# Mutations in a minibinder against a Bradyrhizobium PqqD family protein

Target, a PqqD family protein from Bradyrhizobium: MALTTTVPQLISQQFDSEVVLANYQNGVYYNLDGSAAQIWLGLKANRTVEEIARALADTTGDDPASIAQAVQAFTDSMLAEGLIAEGTADARLETWAPVLSGAFVTPEFQRFDNLRELLLMDPVHDAGEEGWPLREPHDG

Starting 90-residue minibinder: QTYKFPNITVSNLRIVMVEGDHIVVAFDGIFEDEDGESDEEVKLFFRVEGNELKLILAYAIDKEDPDDAEALPFEDMEEVTEEIAKLILQ

A model of the two together, with the target as the first chain:
């Protein structure tokens, strides 16, 4: 089953060892770190769930069967949330390995869904469209 | 209020989320180049790190095509981010 990280209405950005995903249709966004970020990045590198689980077990030295189960479960949760989809696989990177230190931690994503529409509260009603004074240069 | 930057006119600047060390800011942006202007809704996602706002995600939605969002290079948002930091962090 081919999985893709290229999902309509989803914007992604890697930031250090974290991945931020935003659904710009509904305003929900997610933070992935640790093993969760590495699983997502492995999928983006066109690795199978099995390949990712093996790489994580090799990197961490933890129990391969437990890791395989956790990676599959996390992949299922990302599919259910719409963070990945079935479809044409992403481009395969020639080399990829997870960047983790320490023991394997069960992957989870943080979900932020409390963005509020400012149409209910628009504290700035500005009928004028005057610009700021331009920033003046200063010699210090 | 309207804020003018070299390539962007910013209006309707507002905070749309504060949770923990995460802040999301939205604004209406008019982006200019030699071919004309585009009117976009922009969201900037920040994490507060010490006395700084670190940009962790930026995207724009063209108001004439709301089903198509485009990631913004962080370099293009540096000046806007500096002004937002002054407003929020004092």
């Amino acid at each position: 089953m081919a999985l893709t990280t290229t999902v309509p209405q989803l914007i992604s950005q890697q930031f250090d060892s974290e991945v931020v995903l935003a659904n710009y249709q509904n305003g929900v966004y997610y933070n992935l770190d640790g093993s969760a970020a590495q699983i997502w990045l492995g999928l983006k590198a066109n690795r199978t769930v099995e390949e990712i689980a093996r790489a994580l077990a090799d990197t961490t030295g933890d129990d391969p069967a437990s890791i395989a189960q956790a990676v599959q479960a996390f992949t299922d949760s990302m599919l259910a949330e719409g963070l990945i989809a079935e479809g044409t696989a992403d481009a395969r990177l020639e080399t990829w390995a997870p960047v983790l230190s320490g023991a394997f931690v069960t992957p989870e994503f943080q979900r932020f869904d409390n963005l509020r529409e400012l149409l209910l509260m628009d504290p700035v009603h500005d009928a004028g469209e005057e610009g700021w004074p331009l920033r003046e240069p200063h010699d210090g | 209020q309207t804020y003018k930057f070299p390539n962007i006119t910013v209006s309707n600047l507002r905070i749309v989320m504060v949770e923990g060390d995460h802040i999301v800011v939205a604004f209406d942006g008019i982006f200019e180049d030699e071919d004309g202007e585009s009117d976009e809704e922009v969201k900037l996602f920040f994490r507060v790190e010490g006395n700084e706002l670190k940009l962790i995600l930026a995207y724009a939605i063209d108001k004439e095509d709301p089903d198509d969002a485009e990631a913004l290079p962080f370099e293009d948002m540096e000046e806007v981010t500096e002004e937002i930091a002054k407003l929020i962090l004092q």

All structures are computed models, and the binding outcomes are predictions drawn from them, not measurements.

## Y59I

Binder Tyr59, in strand 6, rests against target Ile11 and Tyr24. The binder bearing Y59I is predicted to bind less well than the starting sequence, which remains the parent. The variant cannot be placed reliably, but isoleucine probably covers less of this surface than an aromatic ring does.

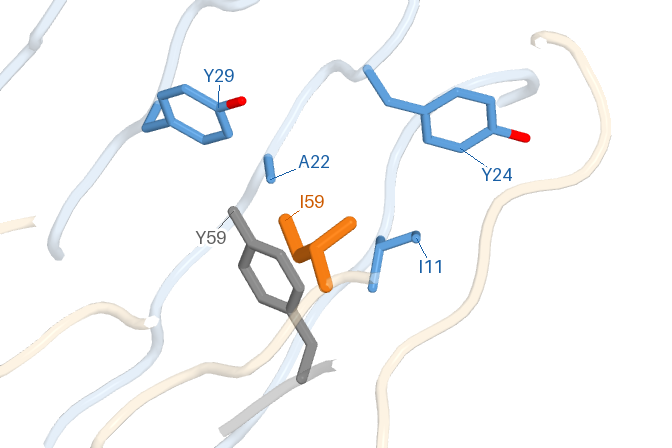
Y59I near target Ile11, Ala22, Tyr24 and Tyr29, with the old side chain gray, the new one orange and target residues blue. Here and below, any dashes link polar atoms that lie close in one sampled model; a bond that most other predictions lack is treated as absent in the text.

## E19I, L57Q and F74N

Binder Glu19 (strand 3) touches target Phe112 and hydrogen-bonds to Asn114. Leu57 (strand 6) contacts target Gln13, Val20 and Ala22, and Phe74 (helix 1) also meets Gln13. Predicted binding after these mutations is much weaker, and they are discarded. No dependable pose emerges. Lost hydrogen bonding or lost nonpolar contact could be responsible, but the effects cannot be separated.

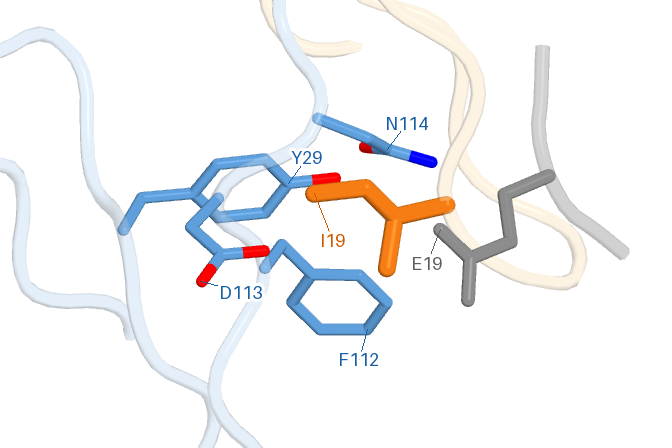
E19I superposed on the parent pose, with target Tyr29, Phe112, Asp113 and Asn114.

## Q1Y

Gln1, at the binder's N-terminus, only grazes target Val124 and Trp132. When introduced into this binder, Q1Y has little effect on predicted binding and is not kept. Tyr1 finds no lasting partner. Elsewhere, binder Phe5 reaches target Trp132, while binder Lys54 loses its salt bridge to target Asp16.

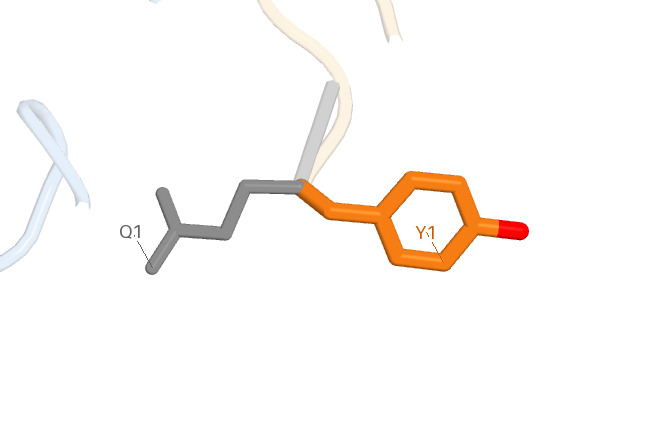
Q1Y, with no target residue close enough to be drawn.

## Q1G

This step removes the same peripheral side chain. Q1G is expected to leave the complex essentially unchanged, and the parent keeps Gln1. Gly1 merely brushes target Asp122. Since tyrosine and glycine fare alike, this side chain seems to contribute little.

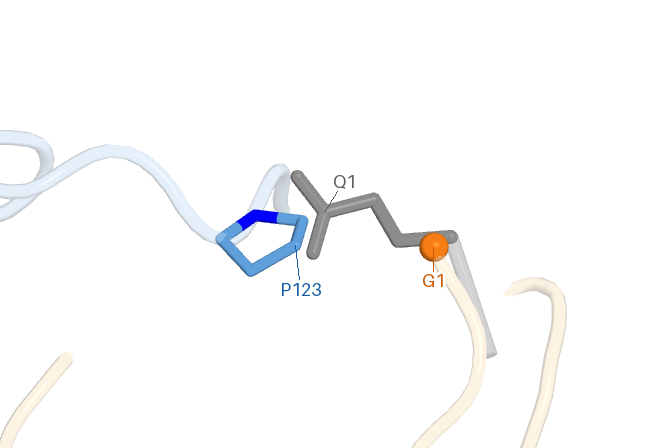
Q1G beside target Pro123.

## F45Y

Binder Phe45, in strand 5, lies against target Tyr29. Adding a hydroxyl through F45Y impairs predicted binding, so the parent stands. The variant's placement is uncertain. The rigid ring may hold the hydroxyl where it lacks room or a partner.

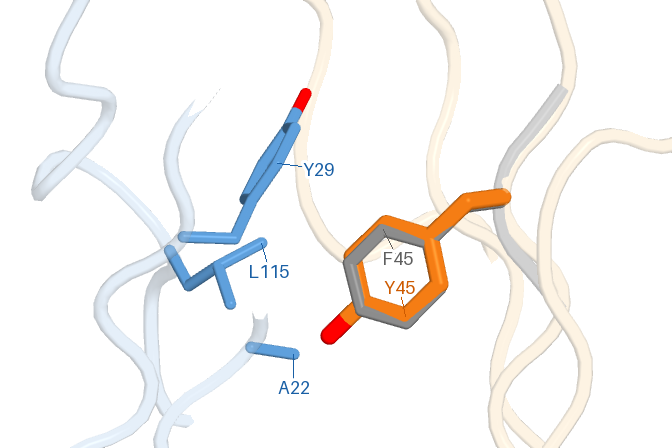
F45Y superposed on the parent pose, with target Ala22, Tyr29 and Leu115.

## A69I

Ala69, in a binder loop, touches target Tyr24. There is reason to expect that A69I makes binding much weaker, and it is dropped. The model settles on no clear arrangement. A branched side chain may be too bulky where a methyl group fits.

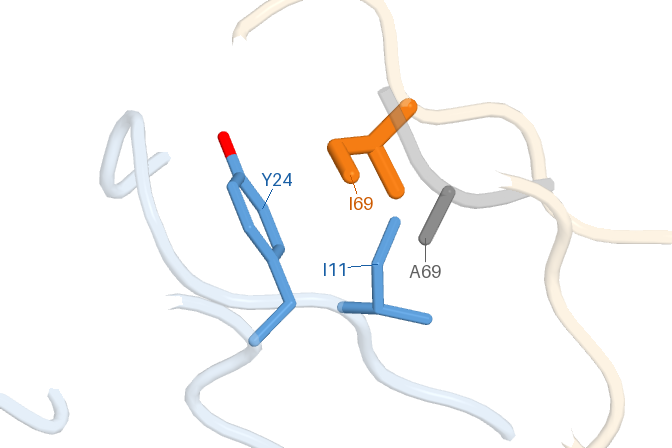
A69I near target Ile11 and Tyr24.

## A69D

Here the same alanine beside target Tyr24 becomes an acid. The binder bearing A69D is predicted to bind far less well than the parent sequence, so Ala69 stays. Again the pose is unresolved. Both replacements exceed alanine in size, which suggests limited room, and aspartate may also pay for burying a charge.

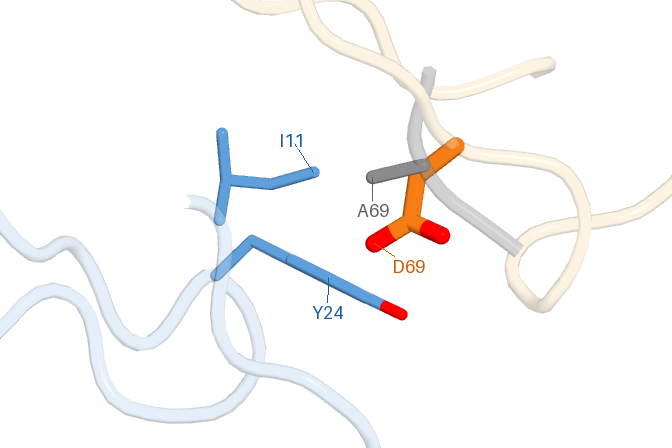
A69D superposed on the parent pose, with target Ile11 and Tyr24.

## I56Q

Binder Ile56, in strand 6, contacts target Phe15 and Val20. Computed binding after I56Q is about the same, and the mutation is not adopted. Gln56 retains the Val20 contact and trades Phe15 for a hydrogen bond to target Glu18, while the binder's Lys54 salt bridge disappears. The gain may roughly offset the losses.

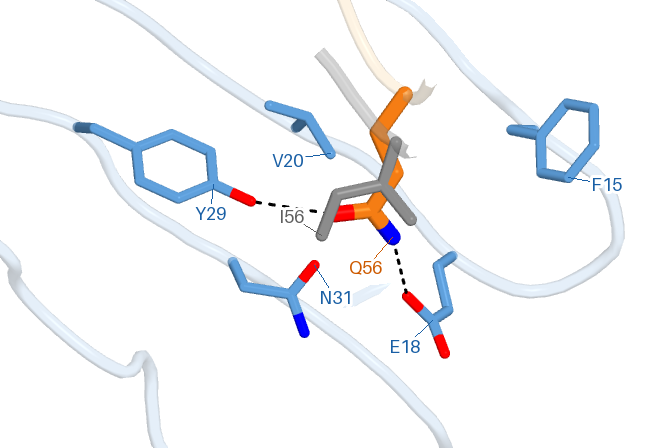
I56Q among target Phe15, Glu18, Val20, Tyr29 and Asn31.

## F45R

This step replaces the binder ring that meets target Tyr29 with a long, charged side chain. F45R improves predicted binding, and the variant becomes the parent sequence. Arg45 still lies along Tyr29 and also hydrogen-bonds to the backbone of target Leu21 and Tyr30, which its flexibility may let it reach where tyrosine could not.

Elsewhere, binder Leu13 gains packing and a backbone hydrogen bond with target Leu120, and Gln1 meets target Met121. Binder His22 loses its hydrogen bond to Tyr29, and Lys54 its salt bridge. The benefit may therefore not be purely local.

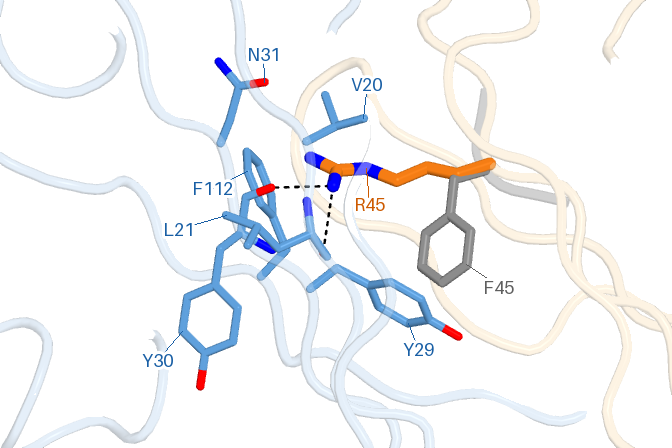
F45R with target Val20, Leu21, Tyr29, Tyr30, Asn31 and Phe112.

## L57N, A58F and I88F

Binder Leu57 sits against target Gln13, Val20 and Ala22, and the backbone of neighboring Ala58 hydrogen-bonds to Gln13. Ile88, in helix 1, contacts target Leu120. Together, these mutations are expected to weaken the complex greatly, and none is retained. The models give no trustworthy pose. A polar residue at 57 or crowding by either new ring could explain the loss, but no single cause is isolated.

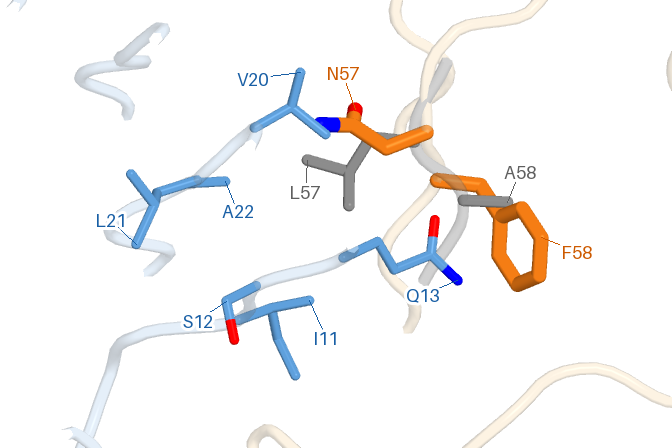
L57N and A58F superposed on the parent pose, with target Ile11, Ser12, Gln13, Val20, Leu21 and Ala22.

## V48K, I56M and D67N

Binder Val48 (strand 5) has no persistent target contact, Ile56 touches target Phe15 and Val20, and the loop residue Asp67 makes a backbone hydrogen bond to target Tyr24. The combination improves predicted binding and becomes the new parent.

Lys48 likewise makes no lasting contact, and Met56 and Asn67 keep their predecessors' partners. Binder Arg45 now reaches target Val20, and Leu57 reaches Ser12, while Tyr59 loses a hydrogen bond to target Tyr29 and Ala69 loses contact with Ile11. These small shifts do not clearly explain the gain, and no one mutation can be credited.

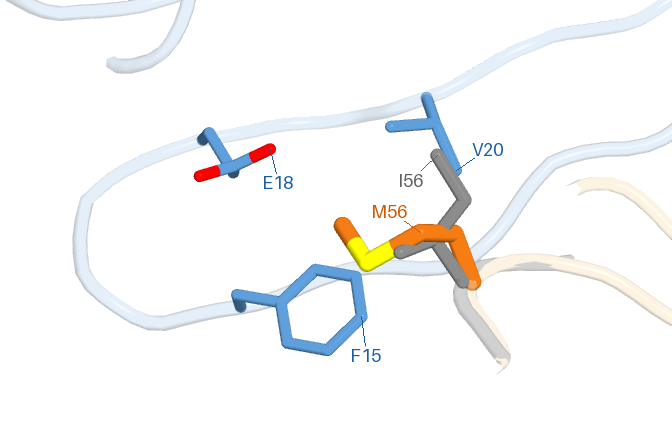
I56M beside target Phe15, Glu18 and Val20.

## I88L

Binder Ile88 leans on target Leu120 from the helix. There is reason to expect that I88L makes binding weaker, so isoleucine is kept. Leu88 still touches Leu120, but binder Val25 no longer does. Binder Leu57 also loses target Ser12, while Ala69 regains Ile11. Moving the side-chain branch probably disturbs the shared packing around Leu120.

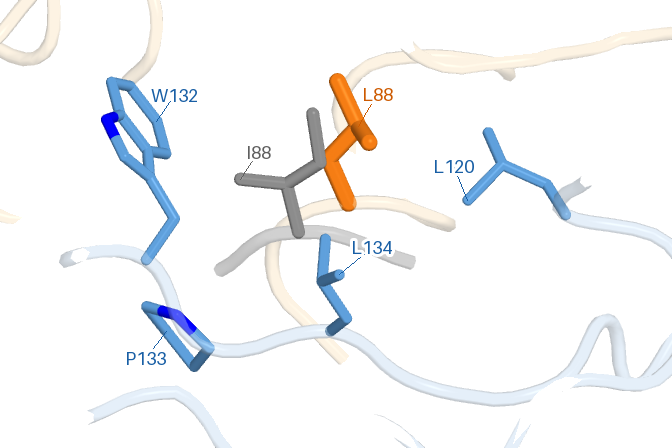
I88L with target Leu120, Trp132, Pro133 and Leu134.

## H22D

Binder His22, in strand 4, rests on target Phe112. The binder bearing H22D is predicted to bind less well than the parent sequence and is set aside. The pose shifts, and Asp22 only skims target Trp132. Binder Ile23 and Leu53 pick up Trp132, but Met17 leaves target Phe112 and Leu115, and Val18 loses its backbone hydrogen bond to target Asn114. A short carboxylate is probably a poor substitute for a ring against Phe112.

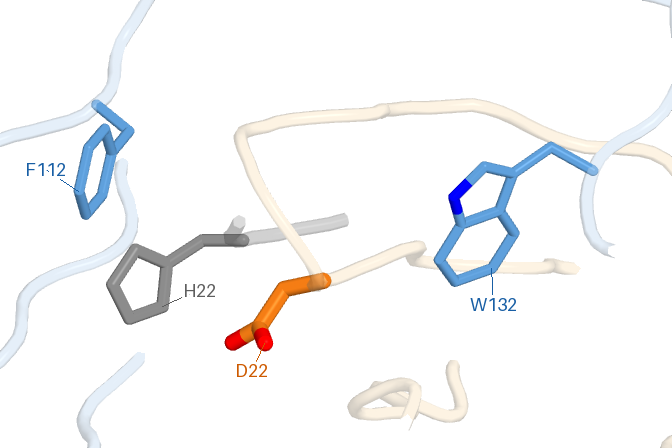
H22D with target Phe112 and Trp132.

## L13V

Leu13, in a binder loop, holds target Leu120 through both its side chain and a backbone hydrogen bond. Predicted binding after L13V is much weaker, and the parent is unchanged. Val13 and binder Tyr3 contact target Trp132, while both position 13 and Ile88 let go of Leu120. The shorter, beta-branched valine seems unable to hold this cluster together, and Trp132 does not appear to compensate.

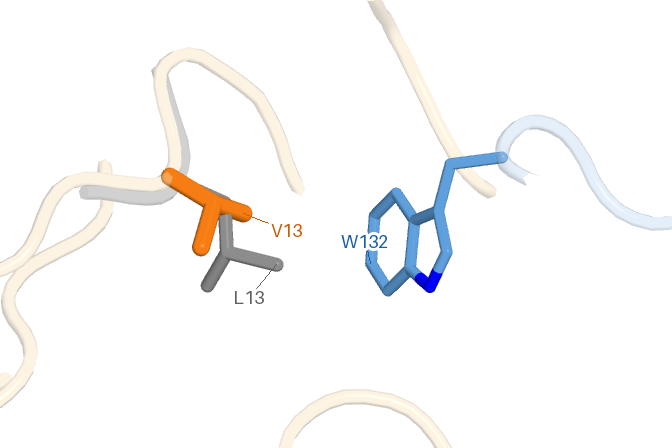
L13V beside target Trp132.

## E19K

Binder Glu19 touches target Phe112 and Asn114 and hydrogen-bonds to the backbone of Asp113, despite lying near that residue's negative charge. When introduced into this binder, E19K severely impairs predicted binding and is rejected.

Lys19 contacts target Phe112 and Glu117 in a shifted pose. Binder Tyr59 regains its hydrogen bond to target Tyr29, but Leu13 detaches from target Leu120 and Arg14 loses its salt bridge to Glu117. Glutamate's hydrogen bonding probably matters more than the nearby repulsion.

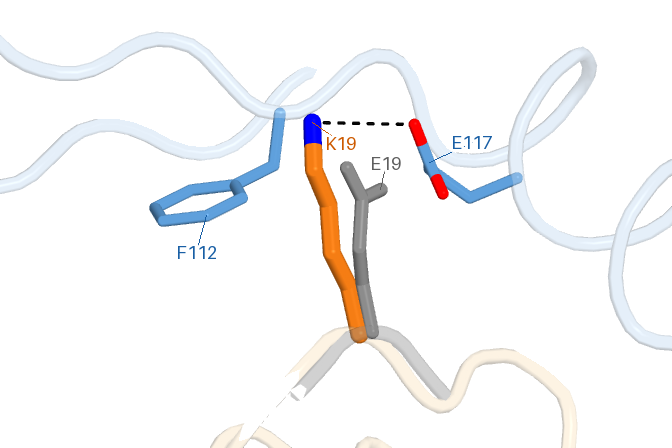
E19K with target Phe112 and Glu117.

## R45F

Binder Arg45 now contacts target Val20 and Tyr29 and hydrogen-bonds to the Tyr30 backbone. Restoring phenylalanine through R45F is expected to strengthen the complex greatly, and it is carried forward.

Phe45 bridges target Val20, Tyr29 and Phe112. Binder Met56 gains contact with target Glu18, Leu57 with Tyr29, and Ala58 forms a backbone hydrogen bond to Gln13, although Met17 leaves Tyr29 and Leu57 leaves Ser12. The ring appears to fill this hydrophobic patch more fully than it did at the start. Because arginine was favored earlier, the preference probably depends on the intervening mutations at 48, 56 and 67.

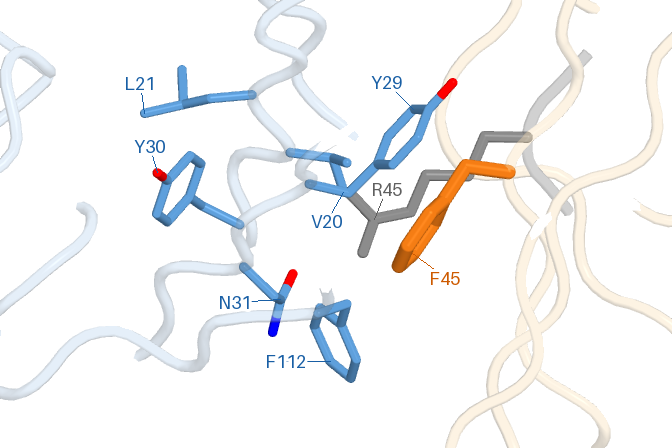
R45F with target Val20, Leu21, Tyr29, Tyr30, Asn31 and Phe112.

## The resulting design

The best design differs from the start by V48K, I56M and D67N, with position 45 back at phenylalanine. It is predicted to bind far better than the starting sequence, and its interface is modeled with confidence.

Final sequence: QTYKFPNITVSNLRIVMVEGDHIVVAFDGIFEDEDGESDEEVKLFFRKEGNELKLMLAYAIDKEDPNDAEALPFEDMEEVTEEIAKLILQ

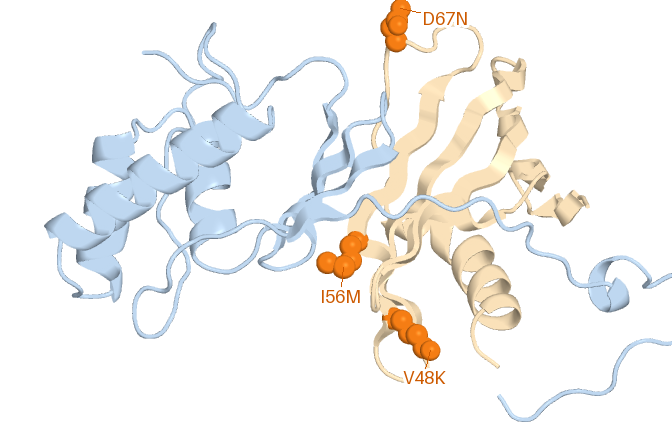
The final complex, with the target pale blue, the binder pale orange and side chains that differ from the start as orange spheres.

## What the predictions favor for this target

The models favor nonpolar coverage of the target's strand surface. Binder Phe45 spans target Val20, Tyr29 and Phe112, with Leu57 beside it and Tyr59 over target Ile11, Ala22, Tyr24 and Tyr29. Position 45 prefers phenylalanine in the final background, although arginine does better in the starting one. Position 69 needs to stay small against target Tyr24, and position 22 favors a ring over an acid against Phe112.

The target loop from Asp113 to Asp122 provides a second anchor. Binder Leu13, Ile15, Val16 and Val18 pair with its backbone, Glu19 hydrogen-bonds to target Asp113 and Asn114, and Arg14 forms a salt bridge with Glu117. Binder Leu13, Ile15, Val25 and Ile88 surround target Leu120, where shape matters enough that even L13V and I88L are disfavored.

Binder positions 1 and 56 appear more tolerant. The predictions argue against isoleucine at 59, tyrosine at 45, bulk or charge at 69, and lysine at 19. Polar residues at 57 also warrant caution, although they appear only alongside other mutations.